# Designing a minibinder for a DeoR-like sensor domain

The target is the DeoR-like transcriptional repressor C-terminal sensor domain-containing protein from Olsenella sp. oral taxon 809.

Target sequence: MSAAKAILGCSGLSAEEGLTTLVSHETSINALMLERSERHIIVADSGKLGANSSFCYGSPSQVDTLVTDASANPSLLESLLDAGVGTMMRVEVQND

Starting minibinder: SKAEKIMEKYLSELYSIIIKLRKAEKLSREERLKLVEKFFEILEKMPEEDNVKFVLNLGGMDLPKEFIEDFKEEGEKLQKKNGRKIIIFN

A model of the two together, with the target as the first chain:
Amino acid sequence: MSAAKAILGCSGLSAEEGLTTLVSHETSINALMLERSERHIIVADSGKLGANSSFCYGSPSQVDTLVTDASANPSLLESLLDAGVGTMMRVEVQND
Amino acid sequence: SKAEKIMEKYLSELYSIIIKLRKAEKLSREERLKLVEKFFEILEKMPEEDNVKFVLNLGGMDLPKEFIEDFKEEGEKLQKKNGRKIIIFN
């Protein structure tokens, strides 16, 4: 049996509503990808943290690793950790 | 652990590539394809505990839509070359 890693974007990730997307038909597909994969890596720039979009498809505890940028608000990161996000990476991108 | 640090290094590199591609309105097609190729090279280097299958969902990463095909083409090349399964969604 093989383990699957999922690398996913999102429209929003908040402690209150979890992972959200703008597109209704993506809700079921995104939820299924979380169900079928064992490790969930979420890529979301800092502007998406604390944001809520139209359709929820996953909880914060389903995020094993959050990859975001150095502008991420520390208070929002702490609330996401409290909500169950596994690990967090703040990436400093040097190119414009 | 060491495996976690290696994973973090490669995830940081992938994120940087995503940011560069997001700005791709100013990149030539050749430059874009090089970044997409590098993205998949990094995926190949990620530590594997078992026969890991990747699910890559580009939706929500704010990439230009024309790049989705570039990602699908490069992913297919890697599957033929290495047998590693990469499923790409938009």

All structures and binding changes described here are computational predictions, not experimental observations.

## The first strand and its flanking loops

Swapping in N51G/N57K is predicted to leave the binder far weaker. In the starting design, our first baseline, loop residue N51 has no lasting target contact. N57, on the first strand, pairs its backbone with target I7 and G9, rests against L8 and M33, and hydrogen-bonds to N30. The candidate cannot be placed reliably on the target, so its contacts offer no explanation.

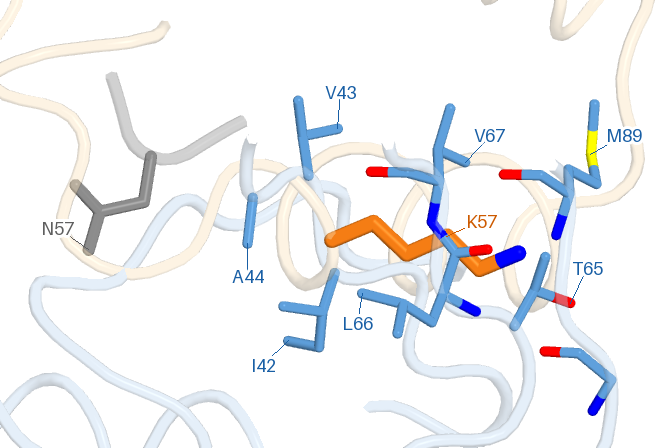
N57K, laid onto the earlier design's pose near target V43, T65, V67 and M89, with the old side chain gray, the new one orange and target residues blue. Dashes in these pictures mark polar contacts in a single prediction; the text counts only contacts that most of the models share.

Assuming the binder acquires G60T, the complex is expected to be about as stable as before. The loop trades a backbone hydrogen bond to target K48 for bonds to G9 and C10, while binder N57 loses its pairing with G9. The changes seem to cancel, and G60 stays.

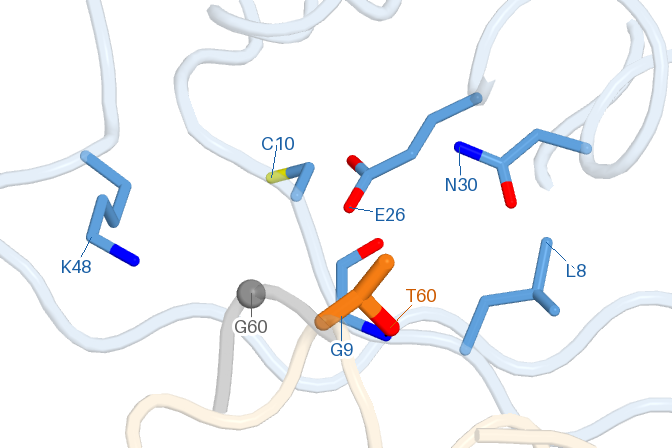
G60T with target G9, C10 and K48.

N57K alone is computed to be favorable for binding. The lysine gives up the hydrogen bond to target N30 and the pairing with G9, but lies along I29, N30 and M33 and forms a salt bridge with E26. A long, positively charged side chain plausibly suits this helix, covering its nonpolar surface while reaching the acid. The first candidate's setback therefore probably came from N51G or the combination. N57K enters the baseline.

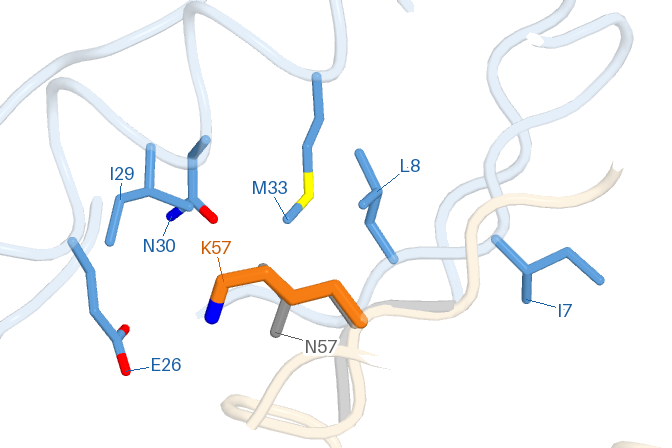
N57K with target E26, I29, N30 and M33.

## The charged rim and the paired strand

Our calculations indicate that R22H/D62E disfavors complex formation. On the first helix, R22 makes a salt bridge with target D45, which the shorter, mostly neutral histidine does not replace. In the loop, E62 keeps the bridge to target K48 and no longer crowds D45 with like charge. Losing the arginine is the likelier cause, though neither substitution is tested alone, and neither is kept.

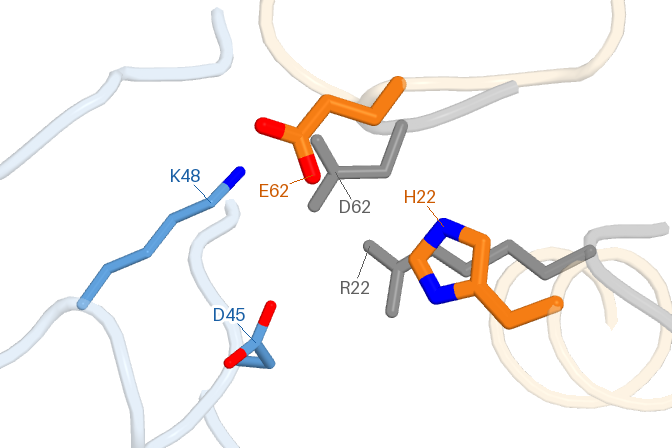
R22H/D62E with target D45 and K48.

With F54Y swapped in, the design should bind about equally well in the model. Either ring on this strand lies against target K5 and I7, and the added hydroxyl finds no partner there. The baseline keeps F54.

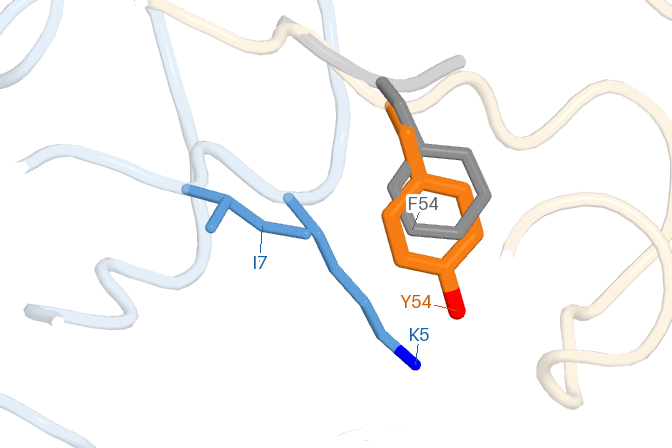
F54Y with target K5 and I7.

If the binder acquires S12D/K53P, the predicted stability of the complex hardly changes. Helix residue 12 touches target V91 as either serine or aspartate. At the start of the strand, proline, which lacks an amide hydrogen, loses the backbone pairing with target K5 but retains that with A4. Binder P47 regains a backbone bond to K5, perhaps compensating. The pair is not adopted.

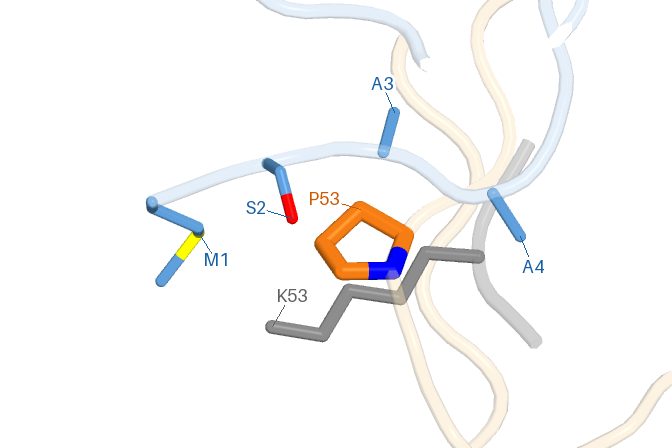
K53P with target S2, A3 and A4.

## The first helix and the two strands

L14R/F89Q is predicted to be highly unfavorable for binding. In the baseline, helix residue L14 only grazes target I7, and F89, on the second strand, rests on target M33. No dependable complex emerges for this candidate. Replacing two hydrophobic side chains with polar ones may disturb the binder's own core as well as the interface, but their effects cannot be separated. Both are discarded.

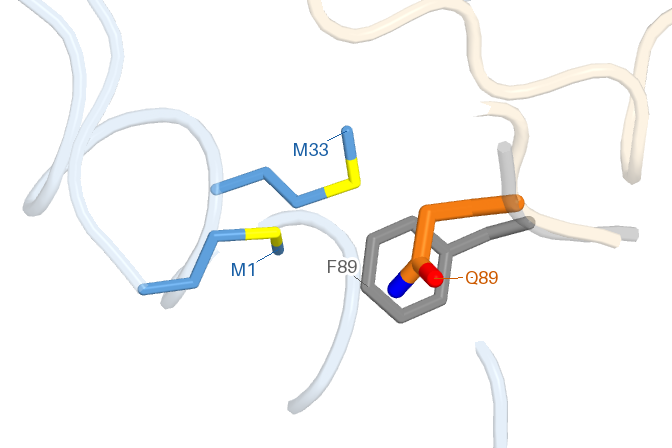
F89Q with target M1 and M33.

The calculations find K53S essentially neutral toward complex formation. Serine keeps the contact with target A3 and the pairing with A4, loses the pairing with K5, and hydrogen-bonds to the backbone of S2. This position seems to work mainly through its main chain, and the baseline is unchanged.

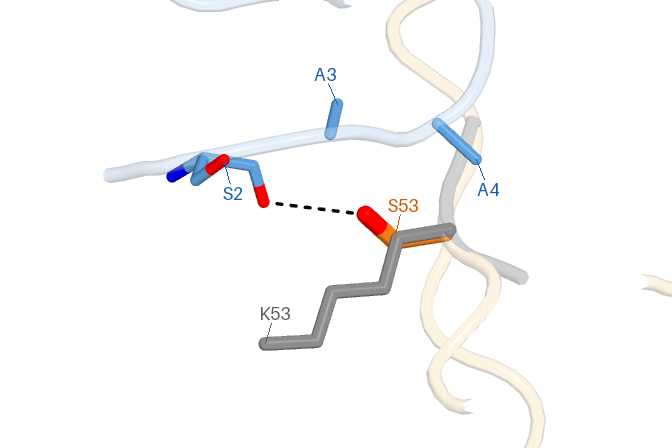
K53S with target S2, A3 and A4.

Swapping in S16R/V52E is expected to make the binder stronger. On the helix, S16 scarcely reaches target V91 and V93, whereas arginine lies on V91 and hydrogen-bonds to the backbone of E92. In the loop before the first strand, V52 touches only target A4, while glutamate spans A3, A4 and K5 and forms a salt bridge with that lysine. Both longer side chains reach new polar partners, so either or both could account for the gain. They join N57K in the baseline.

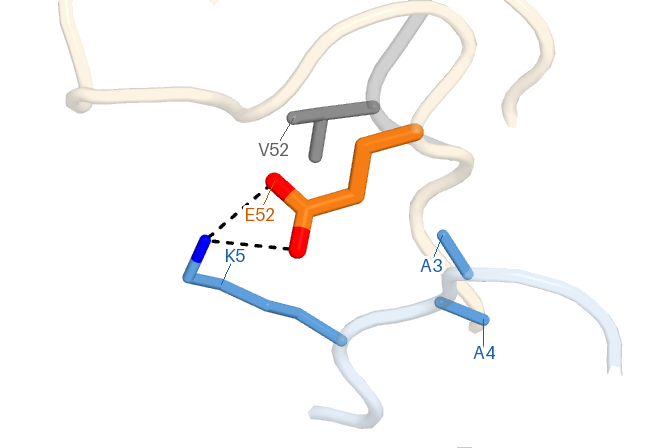
V52E with target A3, A4 and K5.

## The loop after the strand and its surroundings

Should the binder acquire D62W, the modelled complex becomes less stable. Tryptophan settles against target L22 and K48 and removes the like-charge approach to D45, but forfeits the salt bridge with K48. Nearby, binder Y15 switches its hydrogen bond from target D45 to D69, and binder R22 comes close to the positive K48. Added nonpolar contact apparently cannot replace an acid among these charges, so D62 remains.

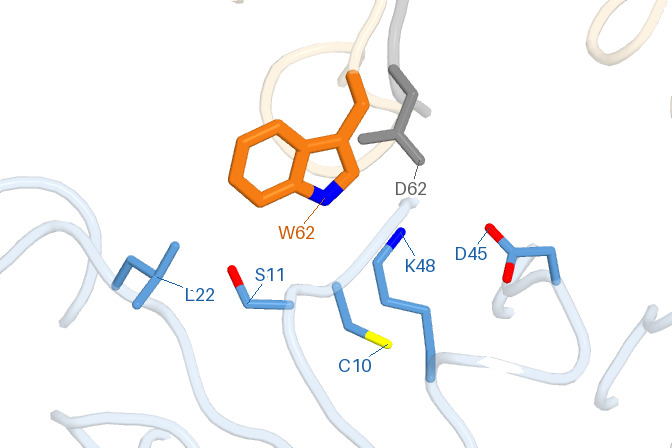
D62W with target L22, D45 and K48.

L56V is computed to be roughly neutral for binding. Valine, well suited to strands, contacts target I7 just as leucine does, with minor rearrangements elsewhere. Either aliphatic side chain seems adequate, and L56 stays.

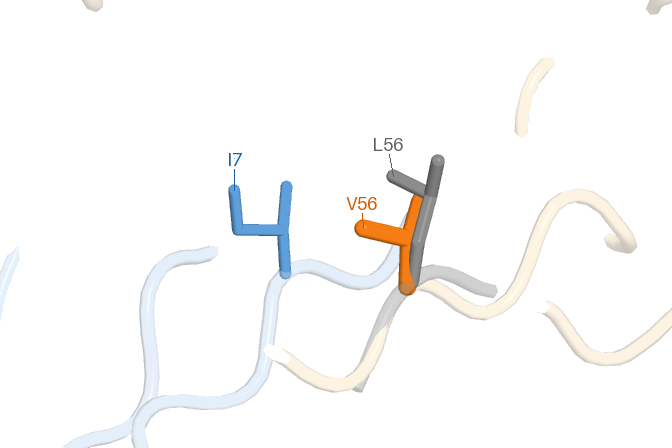
L56V with target I7.

Our calculations suggest that E8M neither favors nor disfavors complex formation. Near the start of the helix, glutamate already leans on target M89, and methionine extends the contact to T87. That extra surface may be too peripheral to matter, and the substitution is left out.

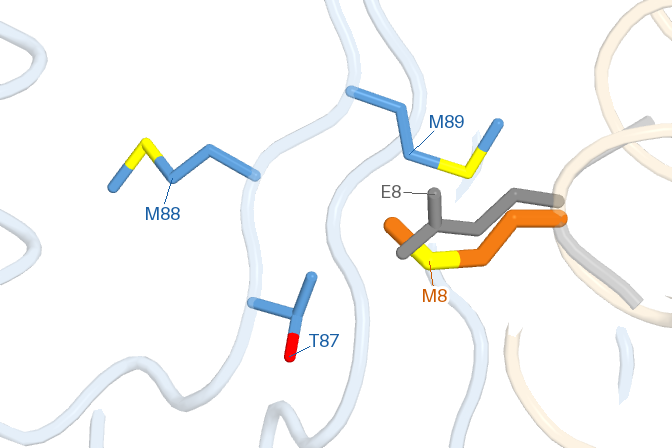
E8M with target T87 and M89.

Swapping in K23R is predicted to give an equally good binder. At the helix's other end, lysine just brushes target Q94 and D96, while arginine hydrogen-bonds to N95. A bond to the chain's probably mobile tail may be worth little, and K23 is retained.

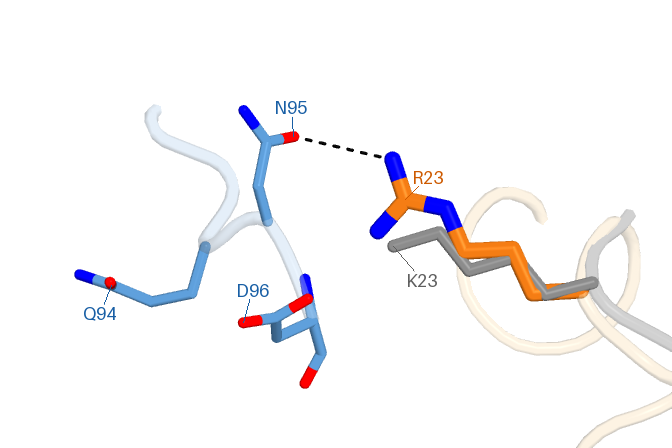
K23R with target Q94, N95 and D96.

With G59S/I87Q, the complex is expected to remain about as stable. Loop residue 59 skims target G9 and C10 either way, with serine also approaching E26, and residue 87 on the second strand makes no persistent target contact in either form. Binder K57 loses a backbone bond to G9 without evident cost. The baseline stands.

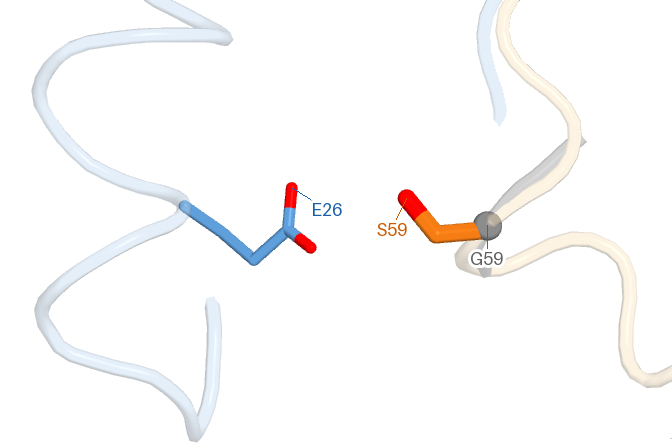
G59S with target E26.

## The helix face and the edge of the sheet

Y15L/G60T is predicted to be very unfavorable for binding. From the helix, Y15 covers target V43, V67, T68, D69, V91 and V93 and hydrogen-bonds to D45. Leucine retains most of that packing but loses V93 and the hydrogen bond, while T60 again exchanges target K48 for G9 and C10. Because G60T alone was neutral on an earlier baseline, the loss of tyrosine's broad ring and hydroxyl is the probable cause. The pair is dropped.

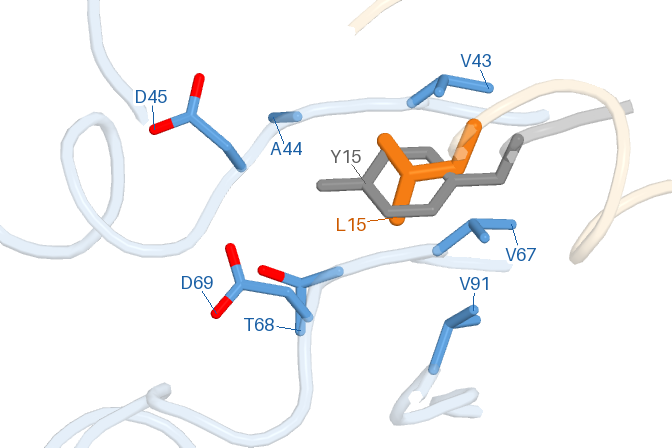
Y15L with target V43, D45, V67, D69 and V91.

By our calculations, S12A/K53S has little effect on complex formation. Alanine maintains the helix contact with target V91. S53 again reaches the backbone of target S2, and pairs with A4 and K5 where lysine paired with A3 and K5. Both positions again look tolerant, and neither substitution is carried forward.

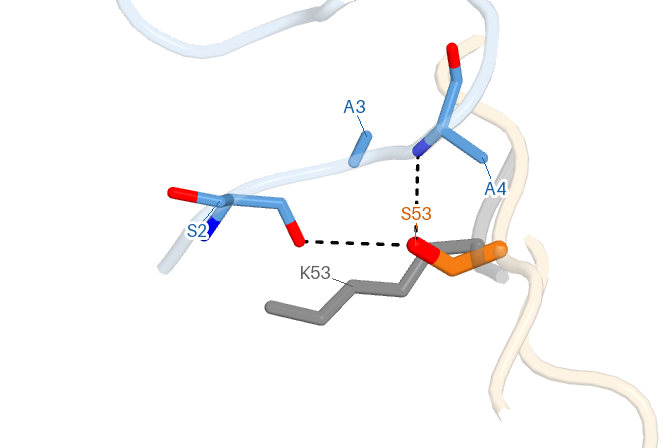
K53S with target S2, A3 and A4.

Swapping in L11F/F54H is expected to weaken the binder. Helix residue L11 sits against target I41, V67 and M89, and phenylalanine adds T65. On the strand, H54 still touches target K5, but binder P47 and E52 lose contacts with that lysine and K53 loses its pairing with A3. The bulkier F11 may push the binder out of position, or the more polar H54 may support the strand poorly. The candidate cannot distinguish these, and is set aside.

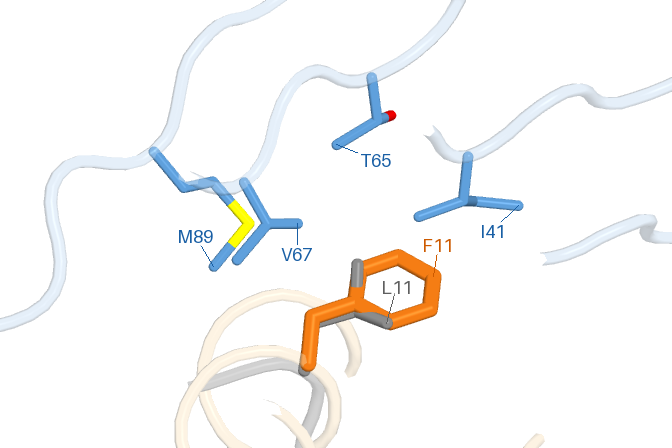
L11F with target I41, T65, V67 and M89.

## What the target asks of a binder

The best design carries S16R/V52E/N57K. It is predicted to bind far better than the starting design, with a confidently modelled interface.

Final sequence: SKAEKIMEKYLSELYRIIIKLRKAEKLSREERLKLVEKFFEILEKMPEEDNEKFVLKLGGMDLPKEFIEDFKEEGEKLQKKNGRKIIIFN

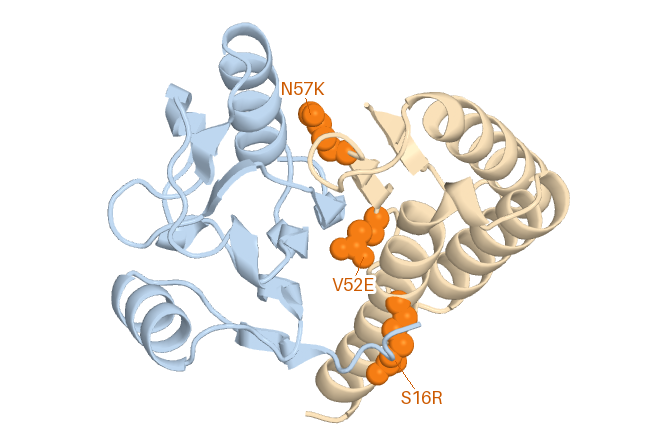
The final complex, with the target pale blue, the binder pale orange and side chains that differ from the start as orange spheres.

The predictions favor a binder whose strand at positions 53 to 57 pairs with the target backbone from A3 to G9, while a helix covers the neighboring hydrophobic face. Binder L11 meets target I41, V67 and M89, and Y15 appears central, offering a wide aromatic surface with a hydroxyl near target D45. Nonpolar V55, M61 and F89 complete the packing. Position 54 accepts phenylalanine or tyrosine, and position 56 leucine or valine.

Around this core, the models favor complementary charges: binder K57 for target E26, R22 for D45, and acids at 52 and 62 for target K5 and K48. Binder R16 reaches the backbone of target E92, though its benefit is not separated from that of E52.

Binder positions 8, 12, 23, 53, 59, 60 and 87 tolerate the alternatives tried without predicted gain. The calculations argue against trading the acid at 62 for a bulky aromatic or shrinking Y15. On the less certain evidence of paired substitutions, they also discourage removing R22, putting glycine at 51, making 14 and 89 polar, or combining a larger residue at 11 with histidine at 54.